# Mutating a nanobody against a Streptomyces YceI family protein

The target is a YceI family protein from Streptomyces.

Target sequence: MSGLYTIDRTRSTVGFSVHHAMASHAQGEFTEFEGLIKIGGNRSRSEAYLSVQTYSAETGSPSLNAQVSGAEFLDATTFPLMSFRSNGYLDTRAERLRLSGFFRIKDIELPVPVDLAFVEASHDKRGQERVNFEGTVDLLSSDWGLDWATSPLSYKMRLRLGISAVRLDPARAA

Starting nanobody, numbered sequentially along the chain: QVQLVESGGGLVQAGGSLRLSCAASGSLLRYTVLGWYRQAPGKQRELVAAINRSDLTIYADSVKGRFTLSRDNAKNTVYLQMNSLKPEDTAVYYCNVTTSRTYWGQGTQVTVSS

A model of the two together, with the target as the first chain:
């Protein structure tokens, strides 16, 4: 299982919701993203990176897509990417991958832990290993200056990650 | 059909530097991941560095801070700048590119003398 993996966008999802208290103001997914995962032989040496195109927010409403990607929220014209980079490993439980790391949204980068449940390992049709993780990340919008439509209220953004990644390392010799 | 041509290998003293190049036939933007691997005698081929289309870059722990992977999309070339070289960096270095399948170069020898 140790090795370098690339996120398979066609089998992965990066869902989001933006809400205040119990009310959802937007929900959907980002359709354009990439990532790399290095799984160490010692899991404490694992690293993960995710980059998301902020213009790719898809809610099913063109008006709401524009609000999420617009200058009052993600401001995709100025900040085309939001990203995560890990810088440590917090918990080595077999069924969890808990990473310390940093989220960059707009021009602000802040520490955020990410907790992923291991879902399964398999092999693709070419015999390359595939690993699946899932998890959620909660972000307080005001920490990154995400002030929706001049609201005086803080919004939460939840990212829902369903990640399928394919191993890139060469197959071992028979 | 993809051709990869590595160059820039050679003999260097410990502490020295080399820059490896990998010229690809066709646009680098077609590939999801570009990478360098190395293989020392009697060992398995191991990751050195990889970069994706968004410039997310990852390095083997043994080379972090010493090696820098970059690319020039206009020249369809991937580079590996190798600084502060050590005898344990001696290996054949292979570049690769990945789409639906992975393509490899023929390799270039790097030898670091103590």
């Amino acid at each position: 299982m140790s090795g370098l993996y690339t996120i398979d966008r066609t089998r992965s999802t990066v869902g989001f919701s933006v809400h205040h208290a119990m009310a959802s103001h937007a929900q959907g997914e980002f359709t354009e993203f990439e990532g790399l995962i290095k799984i160490g032989g010692n899991r404490s040496r694992s690293e993960a990176y995710l980059s998301v195109q902020t213009y790719s927010a898809e809610t099913g409403s063109p008006s709401l897509n524009a609000q999420v990607s617009g200058a009052e929220f993600l401001d995709a014209t100025t900040f085309p990417l939001m990203s995560f980079r890990s810088n440590g490993y917090l918990d080595t439980r077999a069924e969890r991958l808990r990473l310390s790391g940093f989220f960059r949204i707009k021009d602000i980068e802040l520490p955020v832990p990410v907790d992923l449940a291991f879902v399964e390992a398999s092999h693709d049709k070419r015999g390359q290993e595939r690993v699946n993780f899932e998890g959620t990340v909660d972000l307080l919008s005001s920490d990154w200056g995400l002030d929706w439509a001049t609201s005086p209220l803080s919004y939460k953004m939840r990212l829902r990650l369903g990640i399928s990644a394919v191993r890139l390392d060469p197959a071992r010799a028979a | 059909q993809v051709q990869l041509v590595e160059s820039g290998g050679g003999l260097v003293q410990a502490g020295g530097s080399l820059r490896l190049s990998c010229a690809a036939s066709g646009s680098l933007l077609r590939y999801t991941v570009l990478g360098w691997y190395r293989q020392a005698p009697g060992k398995q081929r191991e990751l050195v560095a990889a970069i994706n289309r968004s410039d997310l870059t990852i390095y083997a722990d043994s080379v972090k801070g010493r090696f820098t992977l970059s690319r020039d999309n206009a020249k369809n070339t991937v580079y590996l700048q190798m600084n502060s070289l050590k005898p344990e960096d001696t290996a054949v270095y292979y570049c690769n590119v990945t789409t639906s399948r992975t393509y490899w170069g023929q390799g270039t020898q790097v030898t670091v003398s103590s």

All structures and binding outcomes here are computed predictions, not measurements.

## Step 1: I58W

After I58W, the predicted affinity for the target is far lower. In the starting design, our current lead, I58 of CDR2 rests against target L4, L36, K38 and Y49. With tryptophan there, no reliable bound arrangement emerges. The double ring may be too bulky for this patch, and the mutation is dropped.

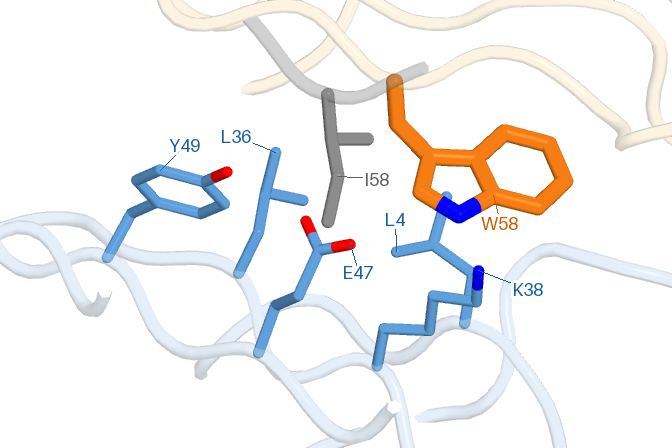
I58W is shown with the old side chain in gray, the new one in orange, and target L4, L36, K38, E47 and Y49 in blue. Each close-up shows one of several predicted models, with close polar atoms joined by dashes; the text goes by what most predictions agree on, which may be fewer bonds.

## Step 2: R53D

R53D is flagged for a large predicted loss of affinity. In CDR2, R53 forms a salt bridge and a backbone hydrogen bond with target E34. Aspartate reverses the charge, and the variant cannot be placed on the target with confidence. Repulsion between the carboxylates plausibly contributes. R53 stays.

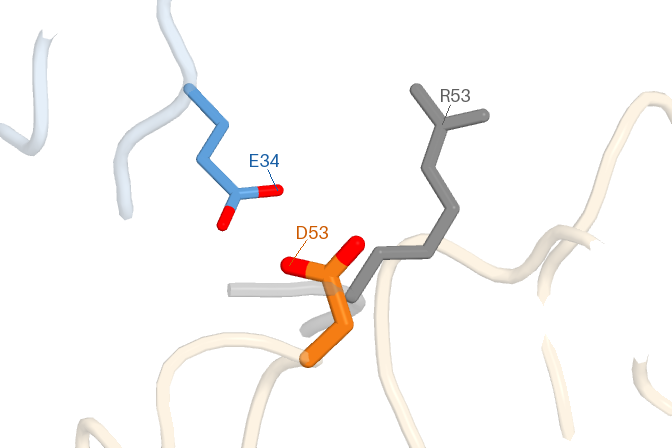
R53D is shown with target E34.

## Step 3: R53H

If R53H goes ahead, the current lead is expected to remain the better binder. Histidine only grazes target E34, losing arginine's salt bridge and backbone hydrogen bond. Elsewhere, binder R45 loses contact with target P170. Being shorter and mostly neutral, histidine is probably a poorer partner for the glutamate, and it is not kept.

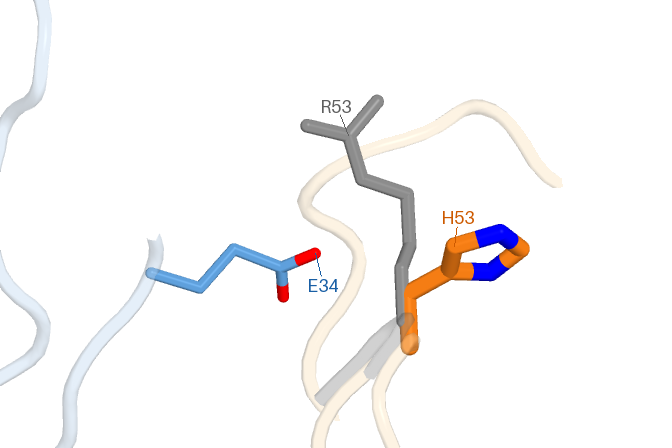
R53H appears alongside target E34.

## Step 4: N52H

N52H modifies CDR2, and the computed affinity falls sharply. N52 makes only light contact with target E34, G35 and L36, yet the histidine variant has no dependable binding mode. A lightly touching residue can still occupy a tight space, and this one may lack room for a ring. The lead keeps N52.

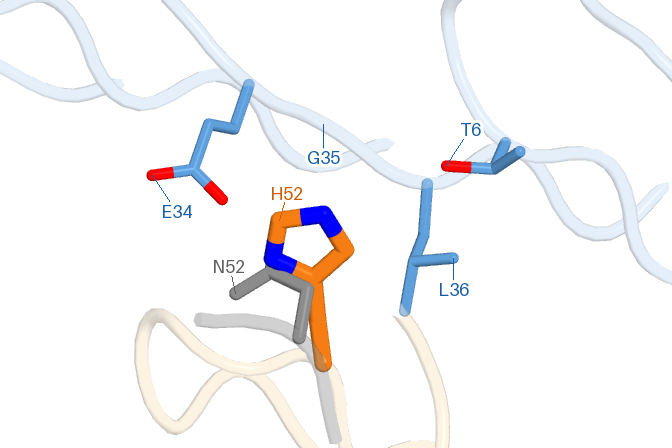
N52H is shown with target T6, E34, G35 and L36.

## Step 5: I58L

Carrying I58L, the nanobody is predicted to bind far worse than the current lead. Isoleucine's packing against target L4, L36, K38 and Y49 gives way to an uncertain placement of the whole binder. Leucine has the same size and similar hydrophobicity but branches farther from the backbone, which suggests that shape matters here. I58 is retained.

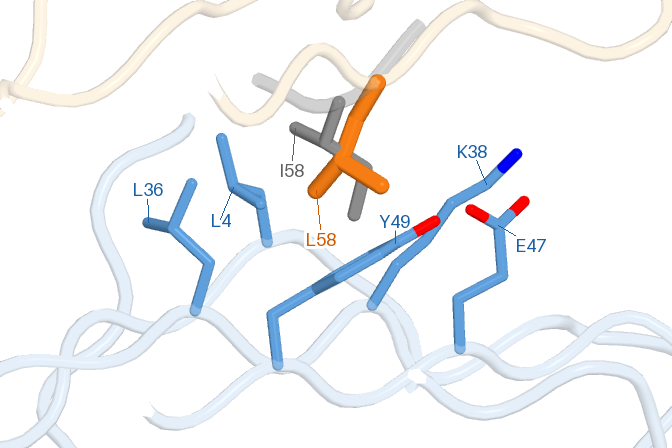
I58L is drawn among target L4, L36, K38, E47 and Y49.

## Step 6: S54P

The S54P variant, built from the current lead, is modelled as much the weaker binder. S54 in CDR2 hydrogen-bonds to target E34 through both backbone and side chain, whereas the variant yields no trustworthy complex. Proline lacks an amide hydrogen and restricts backbone angles, and either property could upset this loop. It is set aside.

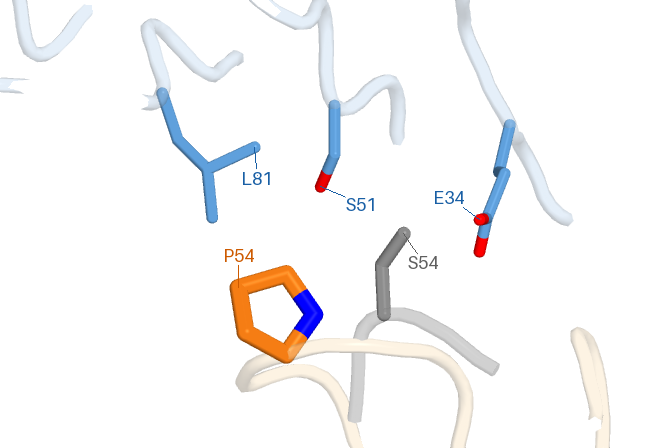
S54P is shown with target E34, S51 and L81.

## Step 7: S54L

After S54L, the predicted affinity is about the same. Leucine gives up serine's hydrogen bonds to target E34 and instead lies against target E34, S51 and L81. The new packing appears to compensate, so the hydroxyl is not indispensable. With no clear gain, the lead keeps serine.

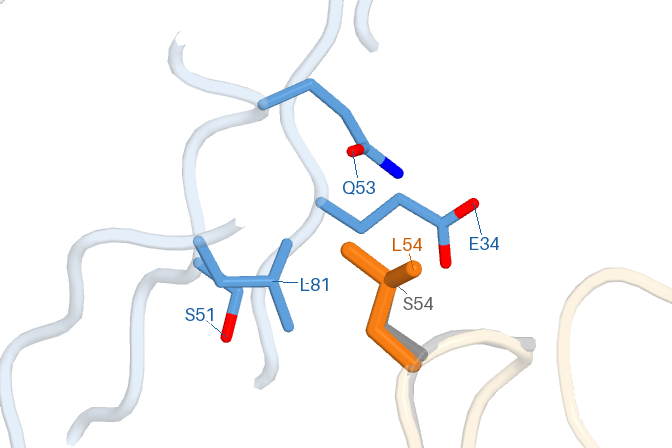
S54L appears with target E34, S51, Q53 and L81.

## Step 8: N52Y

For N52Y, the prediction flags a large loss of affinity. Asparagine brushes target E34, G35 and L36, while tyrosine leaves the binder without a convincing position. Taken with N52H, this suggests that an aromatic ring does not fit between CDR2 and this target strand. N52 stays.

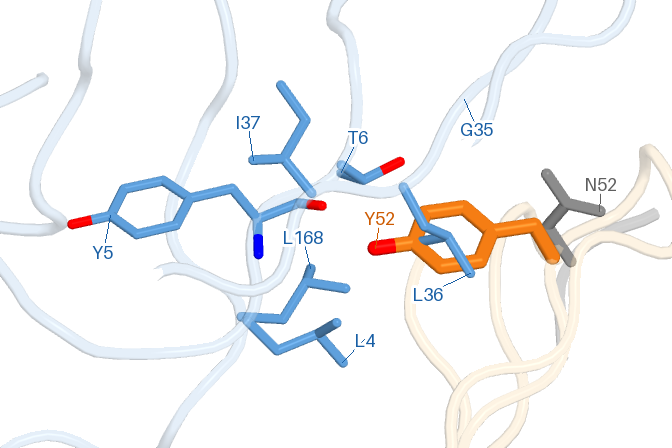
N52Y is overlaid on the earlier design's pose, with target L4, Y5, T6, G35, L36, I37 and L168.

## Step 9: T98I

If T98I is made, the current lead remains the better predicted binder. T98 in CDR3 sits against target L168, and isoleucine does likewise. Binder Q44 also gains a hydrogen bond to the backbone of target A173. These contacts do not explain the loss, and the mutation is not carried forward.

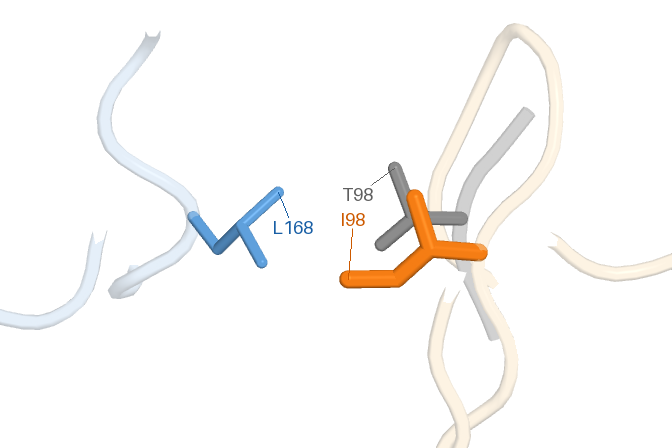
T98I is shown beside target L168.

## Step 10: S54G

With S54G, the binder's computed affinity falls steeply. Serine's hydrogen bonds to target E34 are replaced by no reliably modelled interface. Losing the hydroxyl cannot be the whole reason, since leucine is tolerated. More likely, glycine loosens the loop while offering no packing in return. The lead is unchanged.

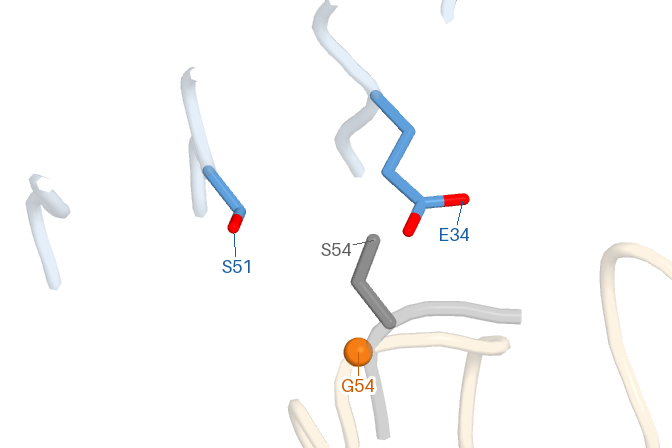
S54G is drawn with target E34 and S51.

## Step 11: V33I

Carrying V33I, the nanobody is expected to bind much worse than the current lead. V33 in CDR1 makes a hydrophobic contact with target L168, but the isoleucine variant cannot be positioned reliably. The mutation adds only a methylene group, so we infer that space here is tight. Valine is kept.

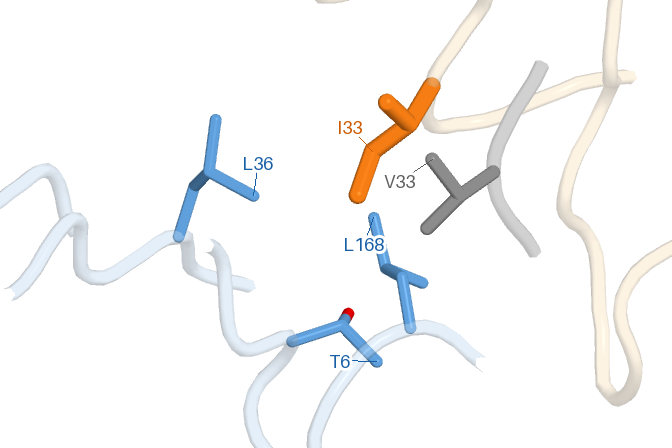
V33I appears with target T6, L36 and L168.

## Step 12: R53N

Built from the current lead, the R53N variant is predicted to be by far the weaker binder. Arginine's salt bridge and backbone hydrogen bond to target E34 give way to an uncertain complex. Asparagine is neutral, so repulsion alone cannot account for the losses at this position. Aspartate, histidine and asparagine all lack arginine's reach and steady positive charge, which may be the common cause. R53 remains.

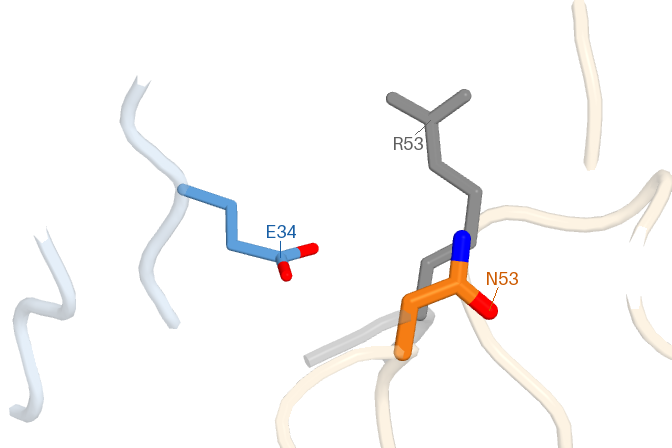
R53N is shown with target E34.

## Step 13: T32I

After T32I, the predicted affinity is higher. T32 in CDR1 has no consistent contact with the target, and isoleucine just reaches target T6. Extra nonpolar surface at the edge of the interface may help, or the loop may settle differently, but so faint a contact does not fully explain the gain. The T32I variant becomes the current lead.

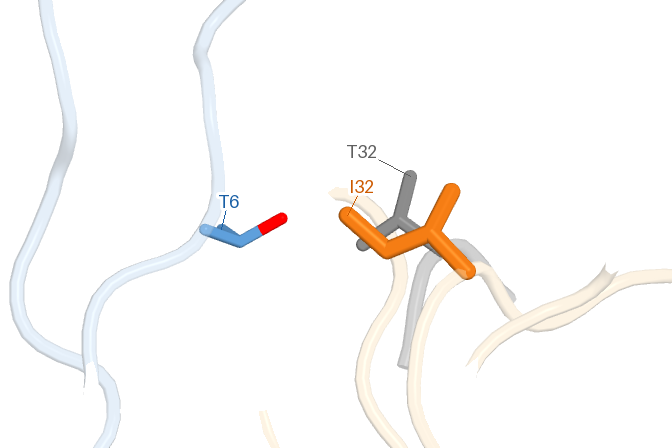
T32I is shown with target T6.

## Step 14: Y59E

Y59E is flagged for a large drop in computed affinity. Y59 in CDR2 makes a backbone hydrogen bond to target K38, and glutamate preserves it, so this contact does not account for the result. The ring may support the binder's own structure, or added negative charge may be unwelcome in the region of binder D61 and target E47. The lead keeps Y59.

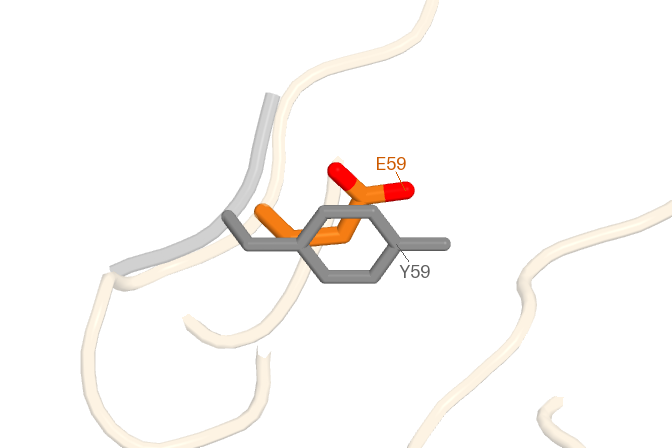
Y59E is shown with no target residue near enough to draw.

## Step 15: T98Y

If T98Y goes ahead, the current lead is predicted to be outperformed. Tyrosine keeps threonine's contact with target L168 and extends to target T6. Isoleucine, tried before T32I was adopted, packs only against L168, so the ring's reach seems more useful than hydrophobicity alone. The current lead is now T32I+T98Y.

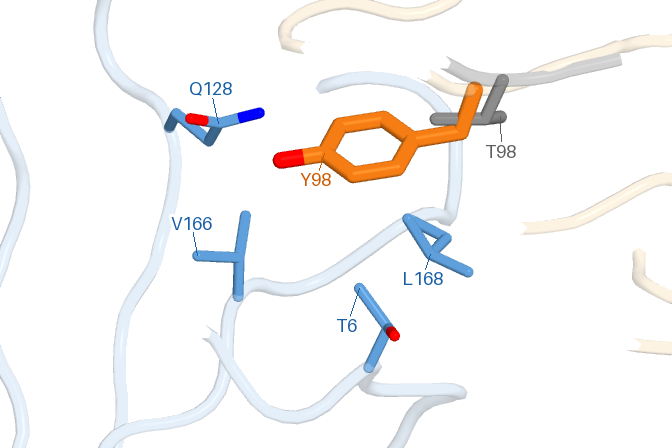
T98Y is drawn with target T6, Q128, V166 and L168.

## Step 16: L56N

L56N modifies CDR2, and the modelled affinity rises. Leucine leans on target Y49; asparagine keeps that contact and adds a hydrogen bond to target S51. An amide can both lie against a ring and pair with a hydroxyl, which probably suits this partly polar surface. The current lead becomes T32I+L56N+T98Y.

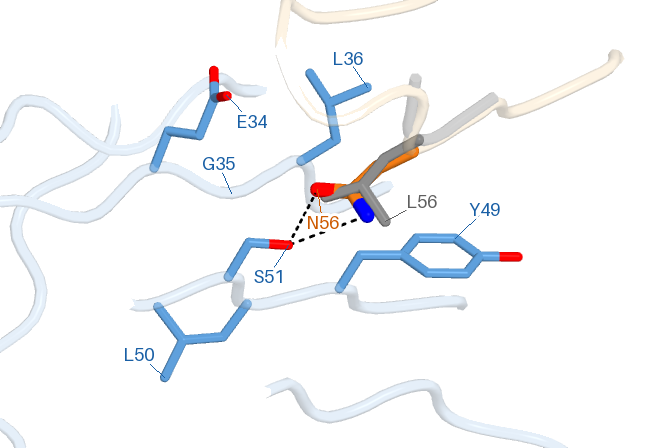
L56N appears with target E34, G35, L36, Y49, L50 and S51.

## Step 17: I58Y

Carrying I58Y, the nanobody is predicted to bind about as well as the current lead. Tyrosine keeps contact with target K38 and reaches E47, but gives up L4, L36 and Y49. Binder L47 gains packing against target K38. Meanwhile, binder Y59 loses its backbone hydrogen bond to that lysine, and binder D61 loses both its salt bridge to it and its packing against target R45.

The changes appear to balance. Size alone therefore does not seem to govern position 58, although tryptophan and leucine are tested in an earlier lead. Isoleucine stays.

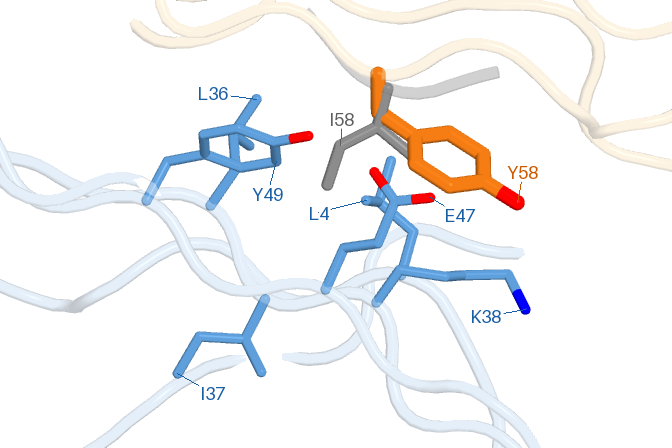
I58Y is shown among target L4, L36, I37, K38, E47 and Y49.

## Step 18: T57Q

The T57Q variant, built from the current lead, is predicted to be neither clearly stronger nor weaker. T57 in CDR2 skims target Y49, and glutamine is similarly slight in its contact with target E47 and Y49. Neither side chain seems to contribute much to the interface, and threonine is retained.

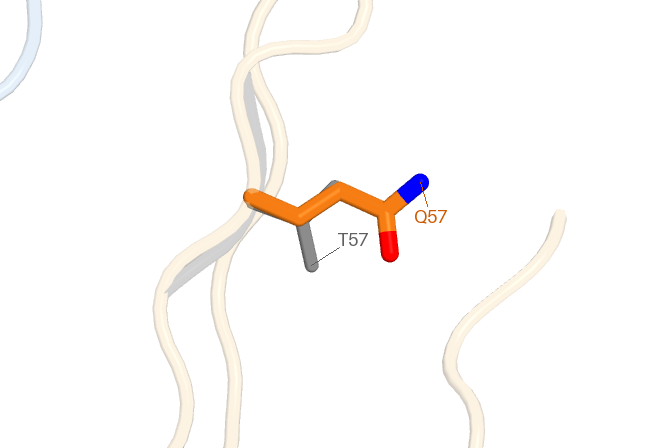
T57Q is shown without target residues, as none is close enough to draw.

## The final design and what the predictions favor

The best design overall is T32I+L56N+T98Y. It is predicted to bind far better than the starting nanobody, and its interface is modelled with confidence.

Final sequence: QVQLVESGGGLVQAGGSLRLSCAASGSLLRYIVLGWYRQAPGKQRELVAAINRSDNTIYADSVKGRFTLSRDNAKNTVYLQMNSLKPEDTAVYYCNVYTSRTYWGQGTQVTVSS

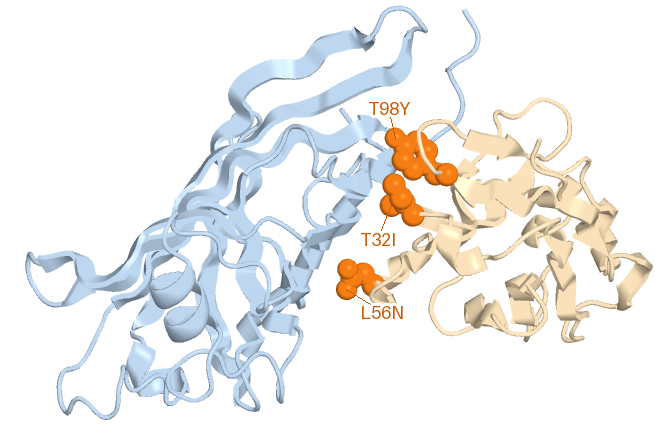
The final complex has the target in pale blue, the binder in pale orange, and the side chains of T32I+L56N+T98Y as orange spheres.

The predictions favor a CDR2 that fits closely against the target's strands. Around target E34, they prefer a compact N52, arginine at 53 and a hydrogen-bonding S54, although leucine's packing can substitute at 54. R53 keeps its backbone hydrogen bond in the final model but not its salt bridge, so its value may extend beyond charge pairing. A small amide at binder position 56 suits target Y49 and S51. Isoleucine at 58 covers target L4, L36, K38 and Y49, with tyrosine an alternative that brings no gain.

Around target T6 and L168, the favored binder residues are a small hydrophobic V33 and a longer aromatic Y98, with nonpolar I32 at the margin.

The framework supplies further contacts, none tested by mutation. Binder Y37 hydrogen-bonds to target D169 and joins binder R45 and W104 against target P170, while binder L47 meets target L4. Binder D61 forms salt bridges with target K38 and R45, as binder K64 does with target E47.

In the binder, the predictions disfavor rings at 52, shorter neutral or acidic residues at 53, proline or glycine at 54, tryptophan or leucine at 58, glutamate at 59, and isoleucine at 33 or 98. Even conservative swaps can be costly at closely packed positions. The predicted gains come from keeping those positions intact while neighboring side chains reach target T6 and S51.